Researcher: The target is a DUF2007 domain-containing protein from Bacteroidota, possibly just one domain of it, and the binder is a nanobody, numbered sequentially along its chain.

Target sequence: MEKSDLRLLISIDDRVIAGDIQSLLEESEIYTILSSDNPASSVLGTYGFNSTESIDVMINEDDYKRAVEILSDSPYNELVSNV

Starting nanobody: QVQLQESGGGLVAAGGSLRLSCAASGNISGIIIMGWYRQAPGKERELVASIGSFGGTYYADSVKGRFTISRDNAKNTVYLAMASLKPEDTAVYYCAALTIRGLLSPSRRRGEMDYWGQGTQVTVSS

This is the structural model for those sequences.
Amino acid sequence: MEKSDLRLLISIDDRVIAGDIQSLLEESEIYTILSSDNPASSVLGTYGFNSTESIDVMINEDDYKRAVEILSDSPYNELVSNV
Amino acid sequence: QVQLQESGGGLVAAGGSLRLSCAASGNISGIIIMGWYRQAPGKERELVASIGSFGGTYYADSVKGRFTISRDNAKNTVYLAMASLKPEDTAVYYCAALTIRGLLSPSRRRGEMDYWGQGTQVTVSS
Repeated sequence: MEKSDLRLLISIDDRVIAGDIQSLLEESEIYTILSSDNPASSVLGTYGFNSTESIDVMINEDDYKRAVEILSDSPYNELVSNV
Repeated sequence: QVQLQESGGGLVAAGGSLRLSCAASGNISGIIIMGWYRQAPGKERELVASIGSFGGTYYADSVKGRFTISRDNAKNTVYLAMASLKPEDTAVYYCAALTIRGLLSPSRRRGEMDYWGQGTQVTVSS
């Protein structure tokens, strides 16, 4: 029941936004992992991102409630209103 | 409405440095990403670097290690420090911003930014 209890917080089709959310959460001492099953993450083109990439923001289960609260108090609040 | 004002462009010798600035004003509370794009003659506009509200960053492979994006939240200003400049860095550089409402807009194409500056010319002489 320790670690290995990673839970999906949110899936984002934008690596910059996923990285920004990770930075926000890690500033609050929430460990995050960005997971992508698409090795073509290098497909960042000259004018946009490829629609085939999805980035999963993974966190420890024990941090889930606090992570949602942090996002709700941030500019990203509308991303969690559907949860 | 958001207004973006670039400054800092100019002519510089190869190997030199420049620092671009982009100040955001107006209704800025919803901005989540700011970044720099560039367009060289005869080429499509390309993303150079971007930064989120909390310091998440992206760099194109062609500029990694040479360019640094940073943000001053108190001044609502984003900077692009460009070092070890090469002639192929010659382009018009545009500041752009994405808001959370723009991200969620049904009509948005992925990667599209909501607001654009007028552009500033960077010319690197060989």

Where does it sit?

Modeller: On the target's helical stretch from V16 to L24 and nearby loops, including P75 and Y76. The binder's CDR2 backbone hydrogen-bonds to target D20, with hydrophobic side chains from all three CDRs packed nearby. Every structure and outcome here is a computed prediction, not a measurement.

Researcher: The swaps are all in the binder. What about I33->F with G52->K? I33, in CDR1, packs against target V16 and I17, while G52, in CDR2, grazes D20.

Modeller: The mutant scores far below the starting design, with no reliable pose. Both swaps add bulk, so crowding is plausible, but neither can be blamed alone.

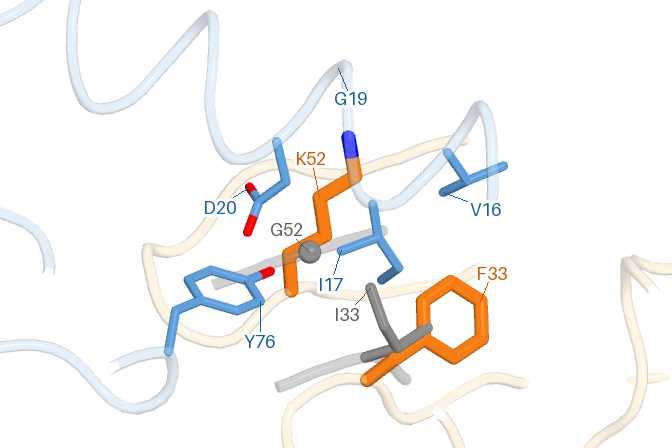
I33->F and G52->K near target V16, I17 and D20, with old side chains gray, new ones orange and target residues blue. These views use one predicted model apiece and draw its polar contacts as dashes; the text follows the consensus of the predictions, so the two can differ.

Researcher: And I32->F with S50->Y? I32 rests on target Y76, and S50 just reaches V16.

Modeller: The calculation disfavors the pair. No dependable placement emerges, so it is only a guess that one or both rings lack room.

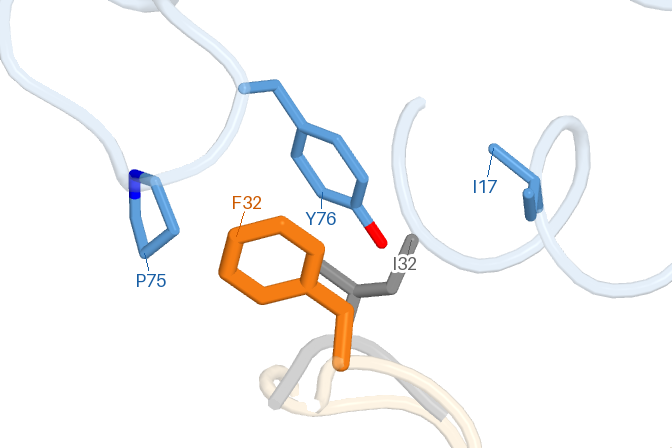
I32->F beside target I17, P75 and Y76.

Researcher: G55 hydrogen-bonds to target D20 through its backbone. What does G55->S do?

Modeller: It scores level with the start, which remains the incumbent, our running best. Serine keeps the bond, as one might expect of a main-chain interaction. Binder I32 picks up target I17 and L104 picks up L79, without evident benefit.

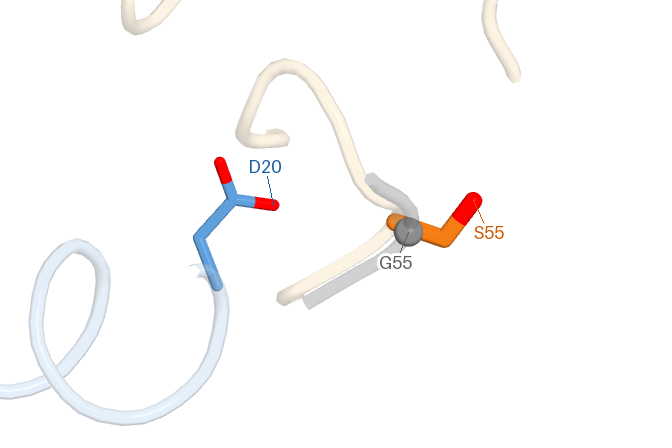
G55->S beside target D20.

Researcher: Next is I33->L with S53->A. I33 lies against target V16 and I17, and the S53 backbone bonds to D20.

Modeller: The modelled interface improves, and this mutant becomes the incumbent. L33 and A53 keep those contacts. Binder I32 gains target I17 and L104 gains L79, while R110 loses its salt bridge to D13. Leucine may fit the hydrophobic patch better, or the serine hydroxyl may be unhelpful, but the effects can't be separated.

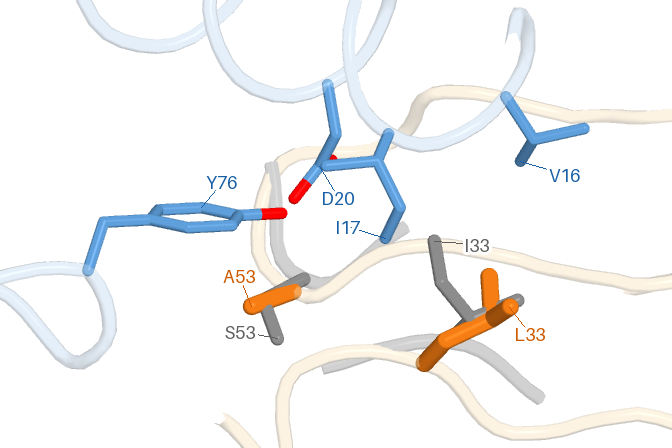
I33->L and S53->A with target V16, I17, D20 and Y76.

Researcher: What of G56->H? That glycine offers only a backbone bond to target D20.

Modeller: It is predicted to strengthen binding and is carried forward. H56 retains the bond and lays its ring against target V16, G19 and D20. This swap comes alone, so the credit is its own, probably for covering helix surface that glycine leaves bare.

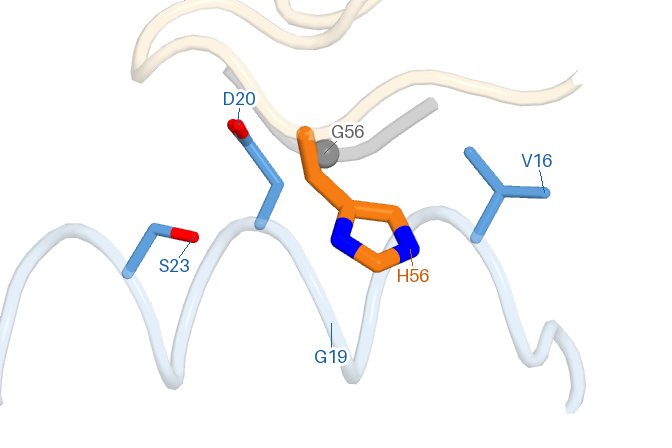
G56->H with target V16, G19, D20 and S23.

Researcher: Then L33->M with R108->K? In the incumbent, L33 touches target I17, and R108, in CDR3, forms a salt bridge with D14.

Modeller: The calculation has no preference, so the incumbent stays. M33 reaches both V16 and I17, whereas K108 finds no lasting partner. Either the salt bridge is worth little or the methionine makes up for it.

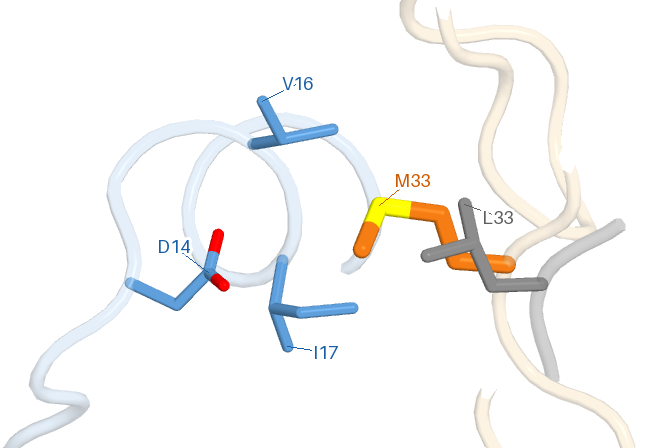
L33->M with target D14, V16 and I17.

Researcher: How about I32->F with I100->V? I32 now contacts target I17, P75 and Y76, and I100 contacts Y76, E78 and L79.

Modeller: That scores far below the incumbent and yields no trustworthy pose. Both mutants with F32 fail to settle, suggesting that the ring fits poorly, though shortening I100 could also cost hydrophobic packing.

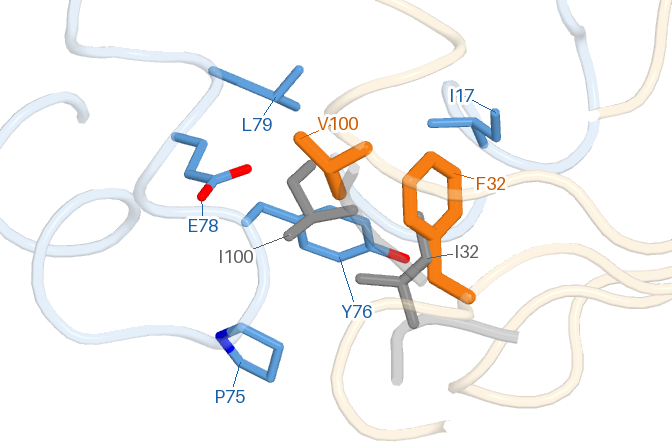
I100->V and I32->F with target I17, P75, Y76, E78 and L79.

Researcher: And G52->R with G55->A? G52 brushes target D20, and G55 bonds to it through the backbone.

Modeller: The calculation strongly disfavors it, again without a credible pose. Since position 55 accepts serine, arginine is the likelier culprit. A positive charge near an aspartate looks attractive, but there may be no room for a long side chain at 52.

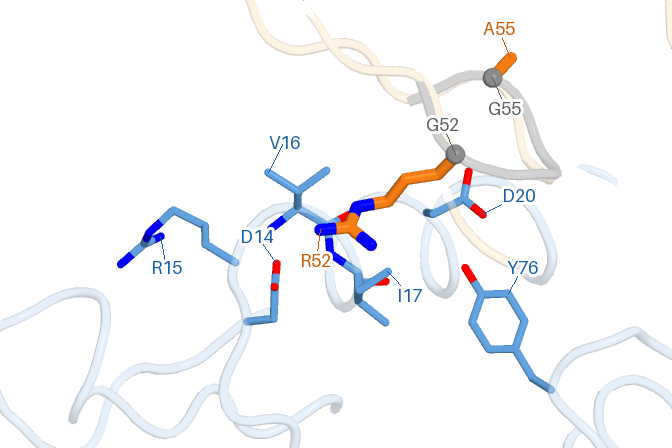
G52->R and G55->A, laid onto the earlier design's pose, near target V16, I17 and D20.

Researcher: What happens with A53->V and H56->G? Both backbones bond to target D20, and H56 also covers V16, G19 and D20.

Modeller: The modelled interface deteriorates. The backbone bonds survive, but the histidine's packing is gone. Undoing that earlier gain could explain the decline, leaving valine's effect unknown.

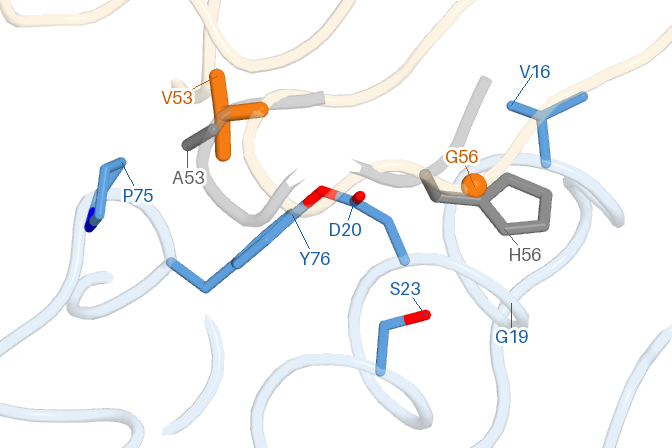
H56->G and A53->V with target V16, G19, D20, P75 and Y76.

Researcher: F54 bonds to target D20 by its backbone and nestles among D20, L24, S74, P75 and Y76. What about F54->Y?

Modeller: Predicted binding is essentially unchanged, and phenylalanine stays. Tyrosine keeps all of that except the S74 contact. The ring appears to do the work, with no net gain from the hydroxyl.

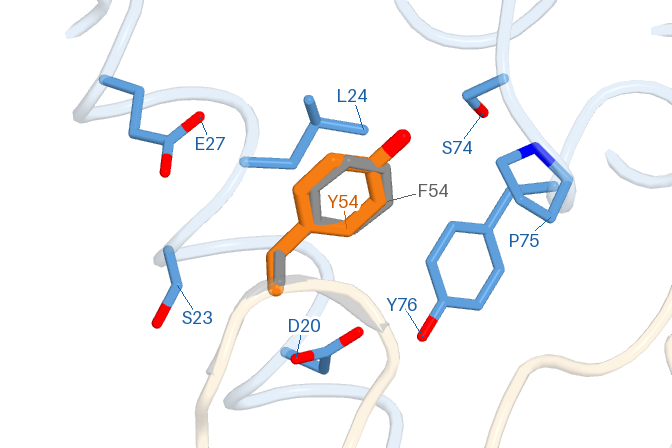
F54->Y with target D20, L24, S74, P75 and Y76.

Researcher: Suppose A53->H comes with F54->T. Both bond to target D20 through the backbone, and the F54 ring spans from L24 to Y76.

Modeller: The pair is predicted to weaken binding. H53 touches P75, while T54 adds a hydrogen bond to D20 and reaches S23 but gives up S74 to Y76. Binder H56 bonds to target G19 and S23, yet both it and G55 lose their backbone bonds to D20. The new polar contacts apparently can't replace the ring and the original loop arrangement.

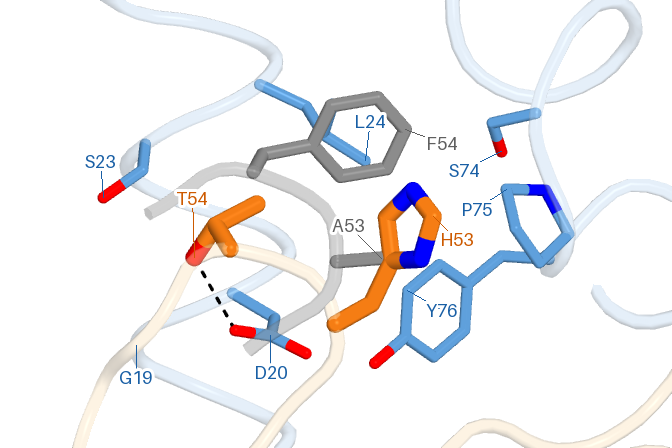
F54->T and A53->H with target D20, S23, L24, P75 and Y76.

Researcher: In CDR3, what about R108->Y with R110->G? R108 pairs with target D14, and R110 hardly touches S51.

Modeller: This mutant scores above the incumbent and replaces it. Y108 both hydrogen-bonds to D14 and packs against it. G110 lies lightly against target D13, D14, Y47, G48 and S51, and the binder's framework L47 now meets target Y47. The loop may settle closer without the arginines, although neither swap is isolated.

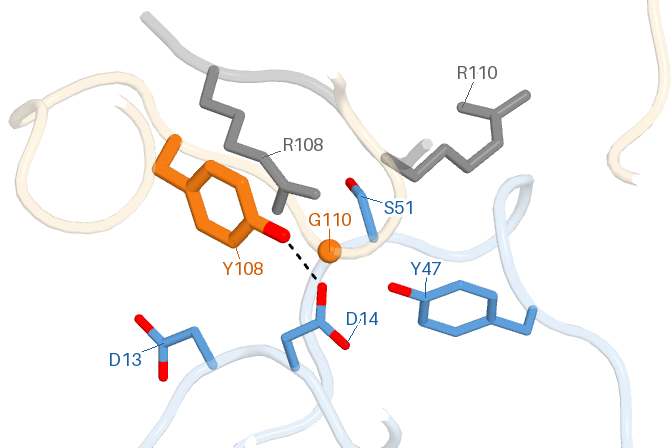
R110->G and R108->Y with target D13, D14, Y47 and S51.

Researcher: Then G55->A with Y108->F? G55 has its backbone bond to target D20, and Y108 bonds to and leans on D14.

Modeller: The two designs score alike, so neither swap is kept. A55 preserves its bond, and F108 packs against D13 and D14 with no hydrogen bond. The tyrosine hydroxyl therefore looks dispensable.

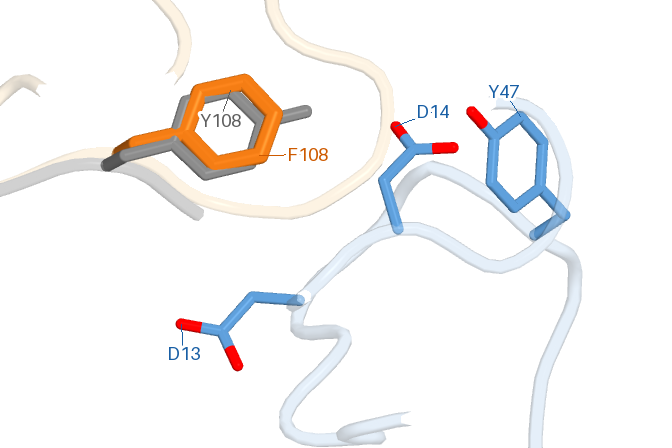
Y108->F with target D13, D14 and Y47.

Researcher: And F54->R with L103->V? F54 sits between target D20, L24 and S74 to Y76, and L103 rests on L79.

Modeller: The modelled interface deteriorates sharply. R54 forms a salt bridge with target E27 but leaves S74 to Y76, and V103 only skims I17 and L79. The pose shifts, separating binder L47, Y58 and L98 from target Y47, V16 and I17 respectively. A charge pair seems poor compensation for hydrophobic packing lost at both positions.

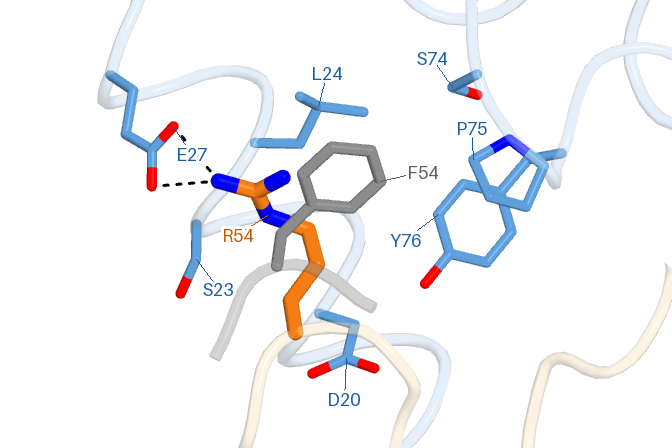
F54->R with target D20, L24, E27, P75 and Y76.

Researcher: What about G55->Y with R109->L? G55 bonds to target D20 through the backbone, and R109 only grazes S51.

Modeller: There is no appreciable change, and the incumbent holds. Y55 keeps the bond without adding packing, and L109 brushes target F49, N50 and S51. Both side chains probably lie mostly outside the interface.

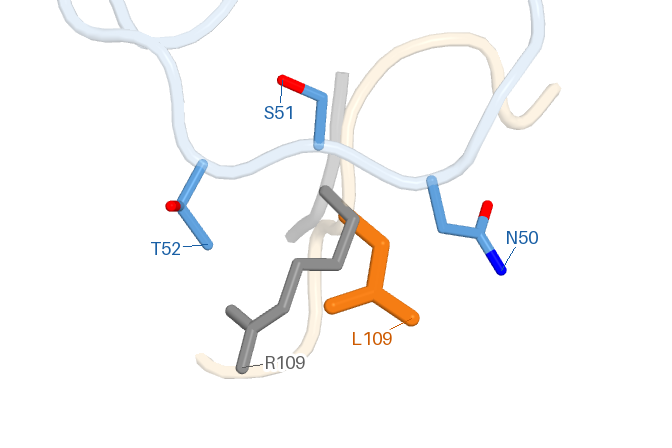
R109->L near target N50, S51 and T52.

Researcher: How does F54->A with Y58->L fare? F54 reaches from target D20 and L24 to S74, P75 and Y76, and Y58 lies against target V16 and Y47.

Modeller: It scores below the incumbent. A54 still bonds to D20 and touches S23 and L24, but misses S74 to Y76. L58 keeps V16 and loses target Y47. Either missing ring could matter, though every mutant without a six-membered aromatic ring at 54 falls behind.

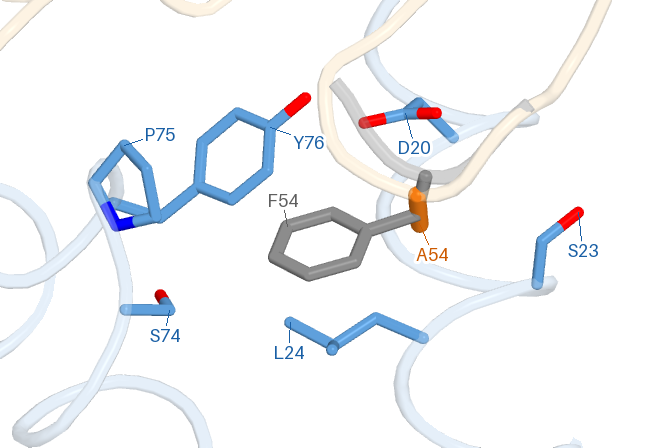
F54->A with target D20, S23, L24, P75 and Y76.

Researcher: And L98->I with R109->Q? L98 packs against target I17, while R109 is at the fringe by S51.

Modeller: The calculation is indifferent, and the incumbent remains. I98 has only a faint contact with I17, Q109 stays peripheral, and binder Y108 gains target D13. The charge at 109 again seems unimportant.

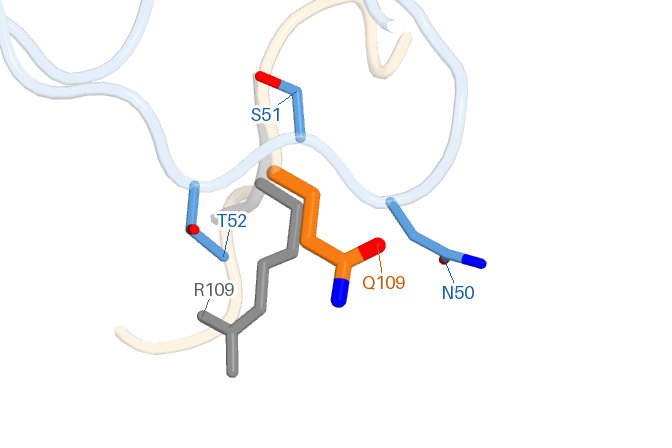
R109->Q near target N50, S51 and T52.

Researcher: What does L103->F with G110->L do? L103 contacts target L79, and G110 skims D13, D14, Y47, G48 and S51.

Modeller: It scores on a par with the incumbent and isn't adopted. F103 moves to target I12, D14 and I17, and L110 packs against D14, Y47 and S51. Meanwhile binder L98 loses I17 and Y108 loses its packing on D14. This looks like an even trade, and suggests that 110 needn't be glycine.

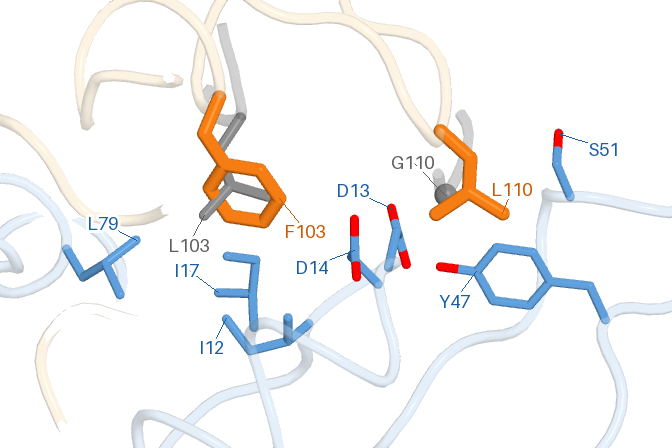
G110->L and L103->F with target I12, D14, I17, Y47, S51 and L79.

Researcher: And S50->W with G52->T? S50 just reaches target V16, and G52 just reaches D20.

Modeller: The swaps are predicted to weaken binding. W50 packs against target V16 and Y47, T52 hydrogen-bonds to D20, and H56 gains S23. However, binder L33 loses target I17, binder L47 loses target Y47, and G55 loses its bond to D20. The added bulk seems to disturb existing contacts.

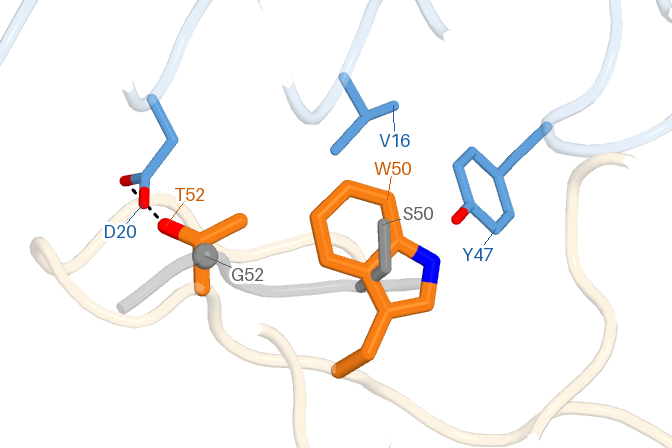
G52->T and S50->W with target V16, D20 and Y47.

Researcher: Which design comes out best overall?

Modeller: The one carrying I33->L, S53->A, G56->H, R108->Y and R110->G. It scores far above the start, although its predicted interface is only moderately confident.

Final nanobody: QVQLQESGGGLVAAGGSLRLSCAASGNISGIILMGWYRQAPGKERELVASIGAFGHTYYADSVKGRFTISRDNAKNTVYLAMASLKPEDTAVYYCAALTIRGLLSPSYRGGEMDYWGQGTQVTVSS

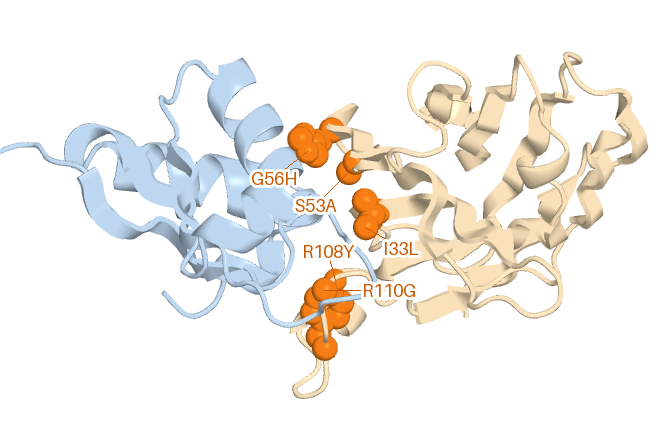
The whole final complex, with the target pale blue, the binder pale orange and side chains that differ from the start as orange spheres.

Researcher: So what does this target want from a binder?

Modeller: The predictions favor a CDR2 backbone that hydrogen-bonds to target D20 through positions 53 to 56. Beside it they favor phenylalanine or tyrosine at 54, reaching target L24, P75 and Y76, and histidine at 56, covering V16 and G19.

Around that core, they favor aliphatic side chains: binder I32, L33 and L98 against target I17, and I100, L103 and L104 around the patch from Y76 to L79, where binder R101 also pairs with E78. An aromatic residue at 108 suits target D14, and binder L47 and Y58 meet target Y47. Positions 55 and 109 tolerate varied side chains.

They argue against enlarging binder G52 or S50, putting phenylalanine at 32, or trading the ring at 54 for a small or charged residue. Those warnings all rest on paired swaps, so the individual blame is an inference.